Client: My target is a YdhG-like domain-containing protein from a Tissierellia bacterium, and my binder is a nanobody.

Target sequence: MKSNVDNYLEQNPRWKEIIIALRELLKPLDLAETISGGDISYTYQGRDVATIESLSRHVSLVFSKGVLLEDTDSVLEEPENGSIINRQLSFTTTEAVADRAEVIADFFDQAIELEKDGVKSVTEPDD

Starting nanobody: QVQLVETGGGLVQAGGSLRLSCAASGNTSGITLMGWYRQAPGKQRELVAAILNDGTLLYADSVQGRFTISRDNAKNAVYLQMNSLTPEDTAVYFCNARSPSSRYRLETYYYWGQGTQVTVSS

Co-folded model of the target and the binder:
């Protein structure tokens, strides 16, 4: 039986090669891969770590707590939706994925540690 | 250039409280996040708490409900109220400030204080 991610790739042929390249980098990590909200979602023990989003002009790799990642090369971008906590990398070629492989791995190491530590936002101050 | 100065560390009995302060000075206009990290001997540095410009608060699970981060924008300061302290909270606590608008490696993108020792004895 085809996985939901295999079906996703069939429905997004324009970005398929970039998404496969990203998935290969993430495969050795202890993350669950699913489809959530129309995007490829990566979680650590049920906690959101990152998503791969197919957009009209690029593929985005979005870190759910990206603002907390140490980004010494200043490569993370703020998403268009105005999120102050999410940060992303954008890709239009597989060569860009390969060129950033070490930075991607470092960001995932940091992101996974945040989830191991149970870092979460306070959703409800007293009103 | 931003300087961060931590104060408020010290020795405290288990079950006690401490309040850490971090004052930012210099060119602070670009700071969008301030937070606290800690590092115990032989352990990796870990996030304790952070506060974003919109007031969003983030806490590690180990301190949730015991520690409170707050900010005084007029003083460019953040505080960490630490209650119900245990020996596992013993660490050097570092203030951190971030400016995500910079794209240059040599820019003042990440700022760290020198750290303040917190020691919790039984």
């Amino acid at each position: 039986m085809k996985s939901n991610v295999d079906n996703y790739l069939e429905q997004n042929p324009r970005w398929k090669e970039i998404i496969i390249a990203l998935r290969e980098l993430l495969k050795p990590l202890d993350l669950a891969e699913t489809i959530s909200g129309g995007d490829i979602s990566y979680t650590y023990q049920g906690r959101d770590v990152a998503t791969i989003e197919s957009l009209s002009r690029h593929v985005s790799l979005v870190f759910s707590k990206g603002v907390l990642l140490e980004d010494t090369d200043s490569v993370l971008e703020e998403p268009e939706n105005g999120s102050i906590i999410n940060r992303q990398l954008s890709f239009t070629t597989t060569e860009a994925v390969a060129d950033r492989a070490e930075v991607i791995a470092d960001f995932f190491d940091q992101a996974i540690e945040l989830e191991k530590d149970g870092v979460k936002s306070v959703t409800e101050p007293d009103d | 250039q931003v300087q961060l100065v931590e104060t408020g560390g010290g020795l405290v009995q288990a079950g006690g409280s401490l309040r850490l302060s971090c004052a930012a000075s210099g060119n602070t206009s670009g700071i969008t996040l301030m937070g606290w990290y800690r590092q115990a001997p032989g352990k990796q540095r870990e996030l304790v708490a952070a506060i974003l410009n919109d007031g969003t608060l983030l806490y590690a699970d180990s301190v949730q409900g015991r520690f409170t981060i707050s900010r005084d924008n007029a003083k460019n300061a953040v505080y960490l109220q630490m209650n119900s302290l245990t020996p596992e909270d013993t660490a050097v606590y570092f203030c951190n400030a971030r400016s995500p608008s910079s794209r240059y490696r040599l820019e003042t993108y990440y700022y760290w204080g020198q750290g303040t020792q917190v020691t919790v004895s039984s």

Where do they meet?

Consultant: The nanobody covers a hydrophobic patch around the target's Val67, Leu68, Ile84 and Val119. Its CDR2 pairs with the target strand from Lys120 to Val122, while CDR3 reaches the loop from Leu69 to Asp71. Numbering is sequential along each chain, without an antibody scheme. All structures and binding outcomes here are computed, and none is measured.

Client: Taking the starting nanobody as the running best, is its Leu52Tyr/Arg105His variant predicted to outperform it?

Consultant: No, it underperforms by a wide margin, with no reliable pose. Leu52 in CDR2 rests against the target's Val67, Ile84 and Ile85, whereas Arg105 in CDR3 has no lasting contact. Tyrosine may be too bulky for that patch, though the two mutations cannot be separated.

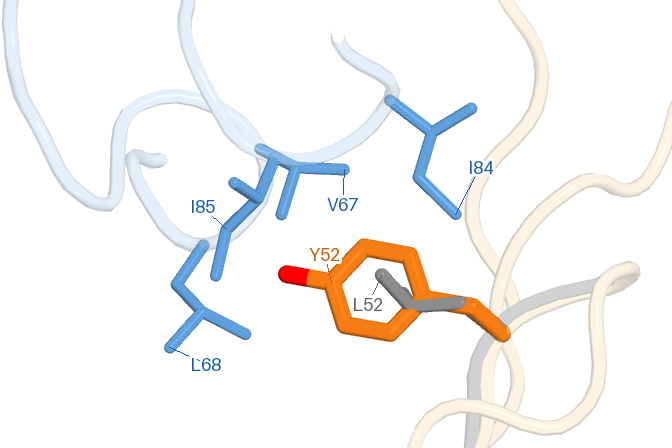
Leu52Tyr overlaid on the earlier pose near Val67, Leu68, Ile84 and Ile85, with the old side chain gray, the new one orange and target residues blue. Throughout, dashed lines are the polar contacts of just the one model drawn; only those that persist from model to model count as bonds in the text.

Client: If Tyr110Ile went into the binder, would the modelled complex be more or less stable?

Consultant: About equally stable, so we keep tyrosine. This CDR3 residue lies against the target's Glu70 and Asp71 and hydrogen-bonds to the backbone of Leu69 and Asp71. Isoleucine retains only the Glu70 contact, suggesting those bonds are dispensable here.

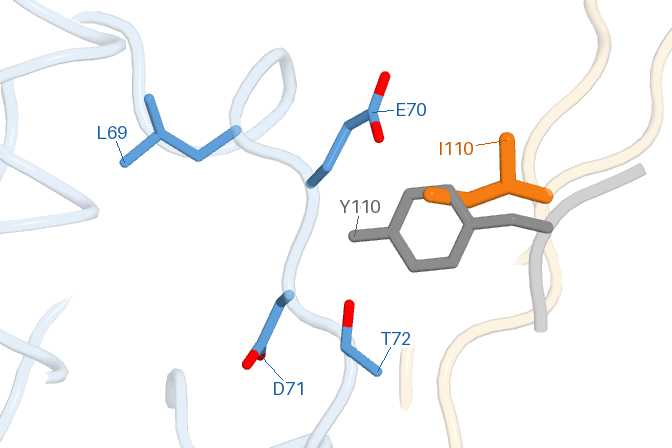
Tyr110Ile beside the target loop from Leu69 to Thr72.

Client: True or false: with Asp54Tyr/Tyr109Thr, the binder is no longer expected to bind as well as the running best.

Consultant: True, it is predicted to bind far less well. Asp54 in CDR2 leans on the target's Ile84, and tyrosine loses that contact. Position 109 in CDR3 has no consistent partner either way, so the visible change is at 54.

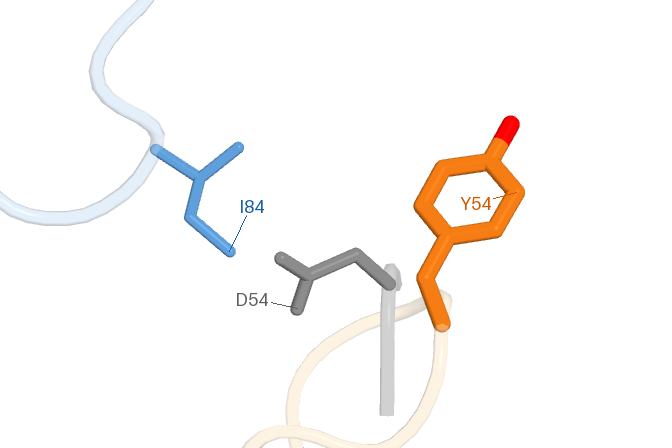
Asp54Tyr near the target's Ile84.

Client: In predicted binding, is Leu58Ile/Tyr109Ile an improvement or a regression?

Consultant: A large regression, without a dependable pose. Leu58 in CDR2 nestles among the target's Leu68, Val119 and Ser121. Isoleucine branches closer to the backbone and may fit poorly, but replacing Tyr109 could also matter, despite its lack of firm contacts.

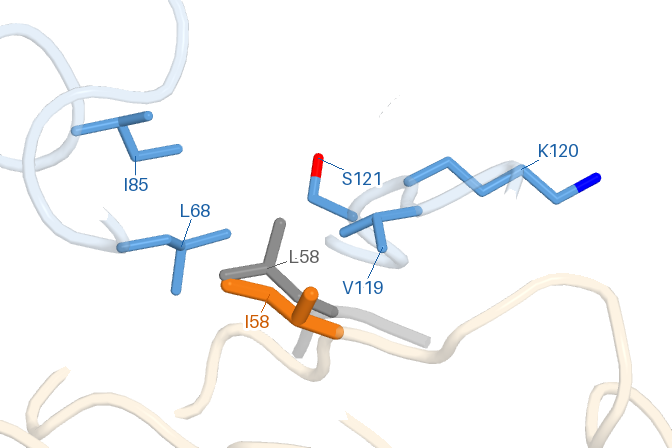
Leu58Ile among the target's Leu68, Ile85, Val119 and Ser121.

Client: Label Arg105Lys/Tyr110Gly as a predicted gain, loss or neutral for binding.

Consultant: A large loss. Lys105 only grazes the target's Ser74, and Gly110 gives up all of tyrosine's contacts. Since isoleucine is tolerated at 110, some bulk against the target's Glu70 may be what counts, though the lysine could contribute to the drop.

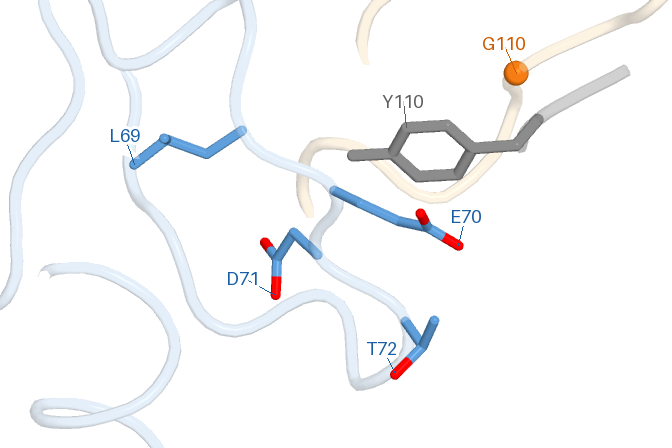
Tyr110Gly beside the target's Leu69, Glu70, Asp71 and Thr72.

Client: Does Asp54Tyr/Ser102Arg outperform the running best in the predictions?

Consultant: No, it falls far behind. Here Tyr54 keeps the contact with the target's Ile84, and position 102 in CDR3 has no stable partner before or after. The contacts don't explain this, but both Asp54Tyr variants fare badly, casting suspicion on that mutation.

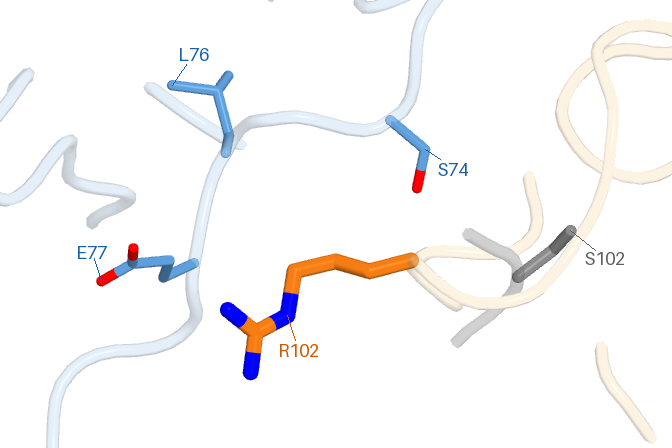
Ser102Arg near the target's Ser74, Leu76 and Glu77.

Client: With Thr108Asn, would the computed complex be more or less stable?

Consultant: More stable, and this becomes the running best. Thr108 in CDR3 has no regular contact. Asn108 hydrogen-bonds to the target's Asp71, including its backbone, and lies against Ser74, bonding to it through the binder's backbone. An amide can both donate and accept hydrogen bonds, which probably suits this polar loop.

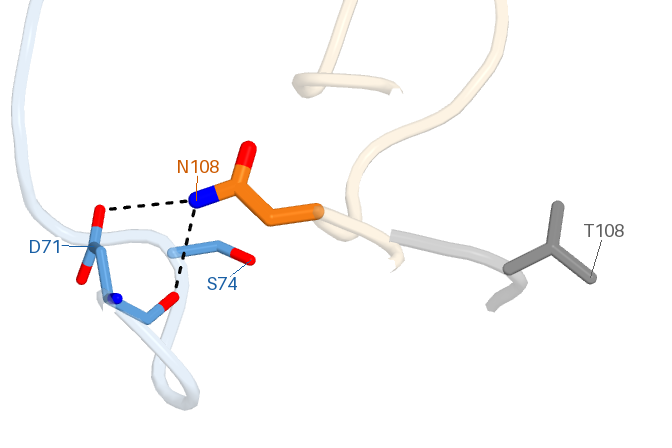
Thr108Asn by the target's Asp71 and Ser74, with the old binder overlaid on the new pose.

Client: True or false: adding Tyr59Ala/Arg98Asp weakens predicted binding.

Consultant: True, severely, and the pose becomes uncertain. Tyr59 in CDR2 pairs backbones with the target's Lys120 and covers Val122. Arg98 in CDR3 hydrogen-bonds to the backbone of the target's Val67, Leu68 and Leu69. Alanine removes the ring and aspartate cannot donate those bonds, so either could be responsible.

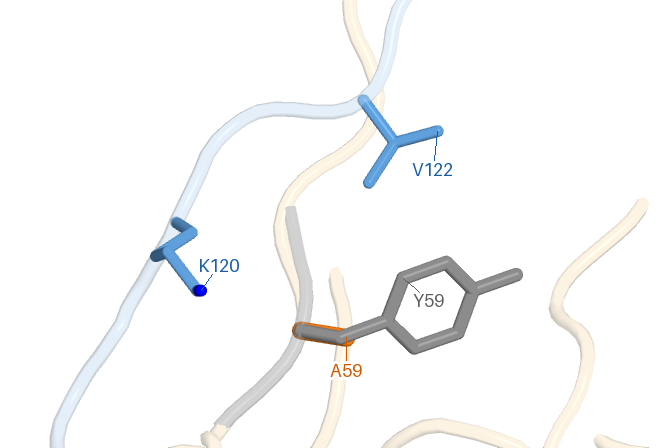
Tyr59Ala overlaid on the earlier pose beside the target's Lys120 and Val122.

Client: Is Thr56Pro/Tyr110Arg an improvement or a regression in expected binding?

Consultant: A major regression, with no trustworthy pose. Thr56 only brushes the target's Ser121, but proline could distort CDR2 just before the paired strand. Arginine at 110 might seem suited to the target's Glu70 and Asp71, yet this pair shows no benefit.

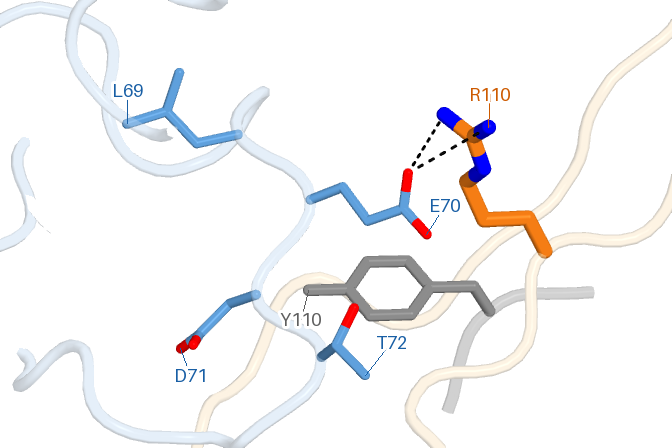
Tyr110Arg beside the target's Leu69, Glu70, Asp71 and Thr72.

Client: Is Arg98Lys a predicted gain, a loss or neutral?

Consultant: A loss. Lysine keeps the charge but only skims the target's Val67, Leu68 and Leu69, losing arginine's hydrogen bonds. Charge alone seems insufficient: the broad guanidinium group can probably reach several backbone carbonyls at once.

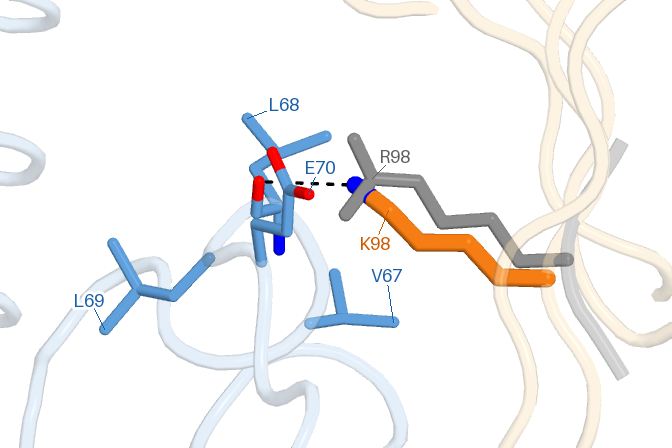
Arg98Lys facing the target's Val67, Leu68, Leu69 and Glu70.

Client: Is Tyr59Arg/Asn108Arg expected to outperform the running best?

Consultant: No, it underperforms badly. Arg59 keeps the backbone bond to the target's Lys120 but trades Val122 packing for a salt bridge with Asp126. Arg108 moves from the target's Asp71 and Ser74 to Thr72, and the binder's Leu58 loses the target's Val119. The new contacts apparently cannot replace the old.

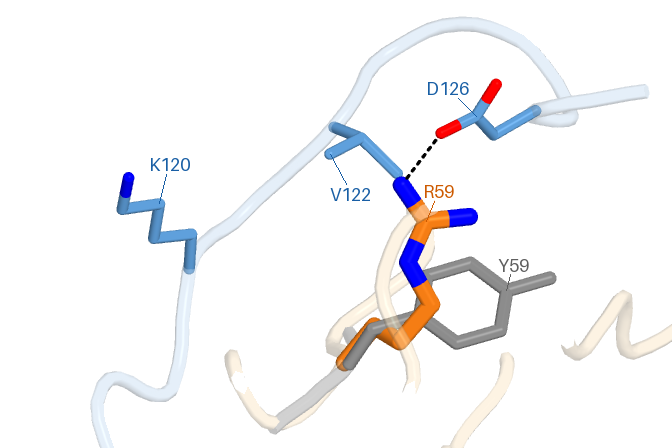
Tyr59Arg near the target's Lys120, Val122 and Asp126.

Client: Would Leu52Pro/Asp54Leu make the modelled complex more or less stable?

Consultant: Much less stable. Pro52 still meets the target's Ile84, while Leu54 only grazes Ile84 and Glu124. The binder's Gly55 gains hydrogen bonds to Glu124, and its Asp61 a salt bridge with the target's Lys120. Those gains don't explain the outcome; perhaps proline or the loss of aspartate strains CDR2.

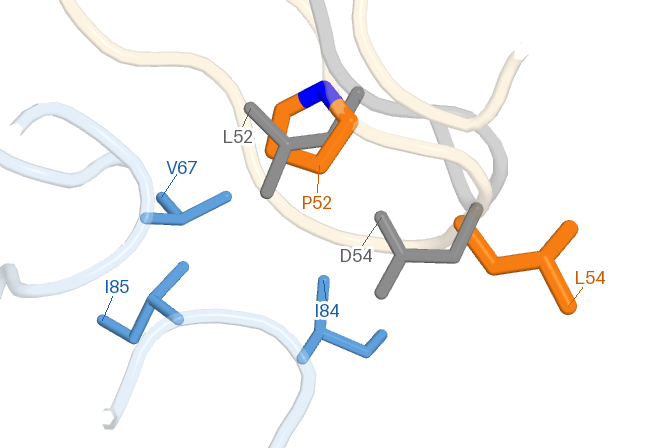
Leu52Pro and Asp54Leu near the target's Val67, Ile84 and Ile85.

Client: True or false: Leu58Ile/Arg98Glu is predicted to bind less well than the running best.

Consultant: True, far less well, and no pose is convincing. Glutamate cannot donate arginine's bonds to the target backbone and may repel its carbonyls. Isoleucine again alters the side chain facing the target's Leu68 and Val119, so both mutations are suspect.

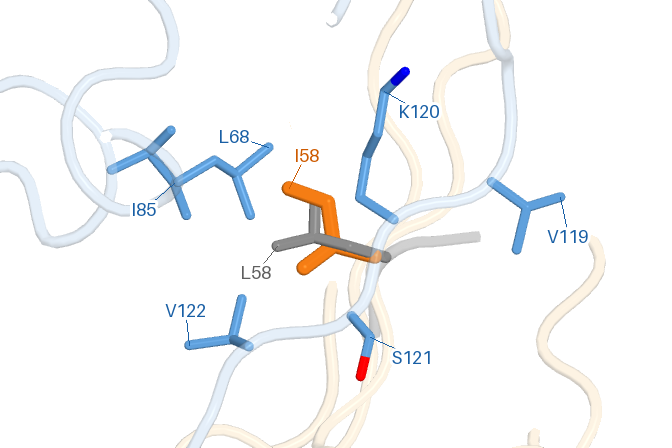
Leu58Ile beside the target's Leu68, Ile85 and Val119 to Val122.

Client: For computed binding, is Asn108Gly an improvement or a regression?

Consultant: A regression. Glycine loses the contacts with the target's Asp71 and Ser74, even the bond made through the binder's backbone. Like the threonine comparison, this suggests that asparagine's side chain holds this part of CDR3 against the target.

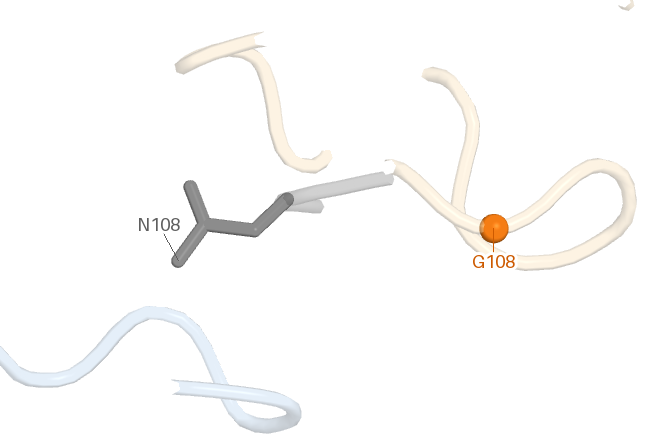
Asn108Gly with the old binder overlaid on the new pose and no target residue close enough to draw.

Client: Label Leu52Gln/Leu58Tyr as gain, loss or neutral for predicted binding.

Consultant: A heavy loss. Gln52 swaps packing against the target's Ile84 for a bond to its backbone. Tyr58 keeps the target's Leu68 and Ser121 but loses Val119, and the binder's Leu33 in CDR1 loses the target's Val67. Both mutations bring polar groups to a hydrophobic surface, a plausible cost.

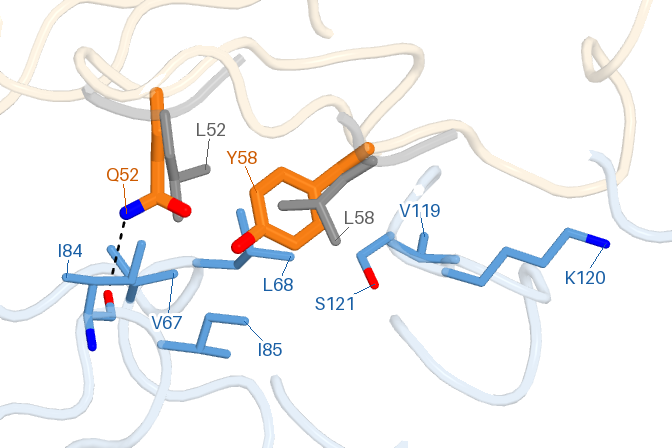
Leu58Tyr and Leu52Gln near the target's Val67, Leu68, Ile84 and Val119.

Client: Does Leu57Ile/Leu58Phe outperform the running best in modelled binding?

Consultant: Yes, and it takes over as the running best. Ile57 keeps its backbone pairing with the target's Val122 and shifts its packing from Glu124 to Val122. Phe58 retains the target's Leu68, Val119 and Ser121 and adds Lys65, Ile85 and Lys120, while the binder's Leu52 regains the target's Val67. A ring without tyrosine's hydroxyl may fill this hollow well, although neither mutation is tested alone.

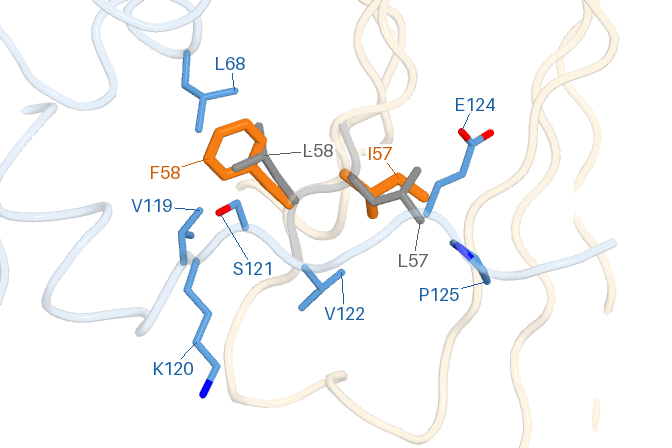
Leu58Phe and Leu57Ile along the target's Leu68, Val119 to Val122 and Glu124.

Client: If Pro100Leu/Ser101Ala went in on top, would the predicted complex be more or less stable?

Consultant: More stable, giving a new running best. Neither original CDR3 residue holds a contact. Leu100 now lies against the target's Val67, and the backbones of Ala101 and Arg103 bond to the target's Arg87 and Glu78, respectively. The binder's Tyr110 loses its bond to the target's Leu69. Added hydrophobic cover and a loop freed from proline may both help.

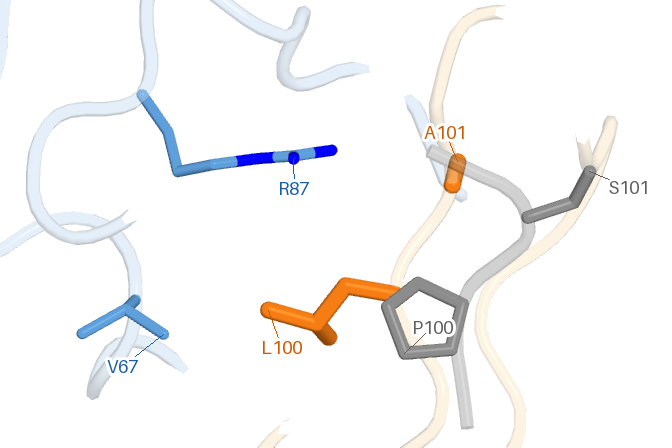
Ser101Ala and Pro100Leu beside the target's Val67 and Arg87.

Client: True or false: with Arg98Trp, predicted binding falls below the running best.

Consultant: True, by a lot. Tryptophan rests against the target's Val67 and Arg87 but forfeits arginine's bonds to the target backbone. The binder's Leu100, Ala101 and Arg103 also lose their contacts, suggesting the bulky ring displaces CDR3.

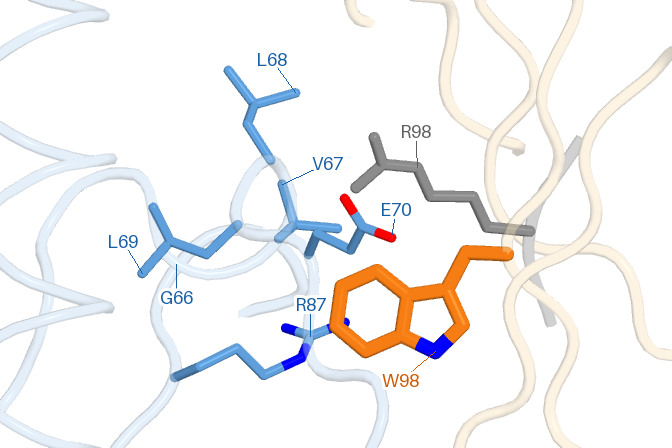
Arg98Trp near the target's Gly66 to Glu70 and Arg87.

Client: Which design is best overall?

Consultant: The one carrying Leu57Ile/Leu58Phe/Pro100Leu/Ser101Ala/Thr108Asn. It is predicted to bind far better than the starting nanobody, with a confidently modelled interface.

Final nanobody: QVQLVETGGGLVQAGGSLRLSCAASGNTSGITLMGWYRQAPGKQRELVAAILNDGTIFYADSVQGRFTISRDNAKNAVYLQMNSLTPEDTAVYFCNARSLASRYRLENYYYWGQGTQVTVSS

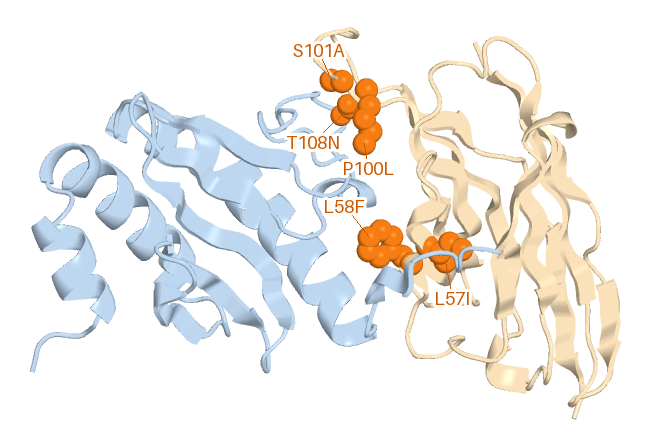
The whole final complex, with the target pale blue, the binder pale orange and side chains that differ from the start as orange spheres.

Client: So what does this target want from a binder?

Consultant: The predictions favor hydrophobic cover bordered by well-placed hydrogen bonds. The binder's Leu33, Leu52 and Leu100 cover the target's Val67, while Phe58 and the framework's Leu47 meet the target's Leu68 and Val119. The binder's Ile57 and Tyr59 pair with the target strand and pack against its Val122.

The clearest evidence, from single mutations, supports arginine at binder position 98 for the target's Val67 to Leu69 backbone, and asparagine at 108 for its Asp71 and Ser74. Position 110 accepts tyrosine or isoleucine against the target's Glu70.

The predictions argue against replacing Arg98, even with lysine, or putting glycine at 108. Less certainly, since these mutations come in pairs, they disfavor changing the binder's Leu52, Asp54 or Tyr59, and placing proline at 56, isoleucine or tyrosine at 58, or glycine or arginine at 110.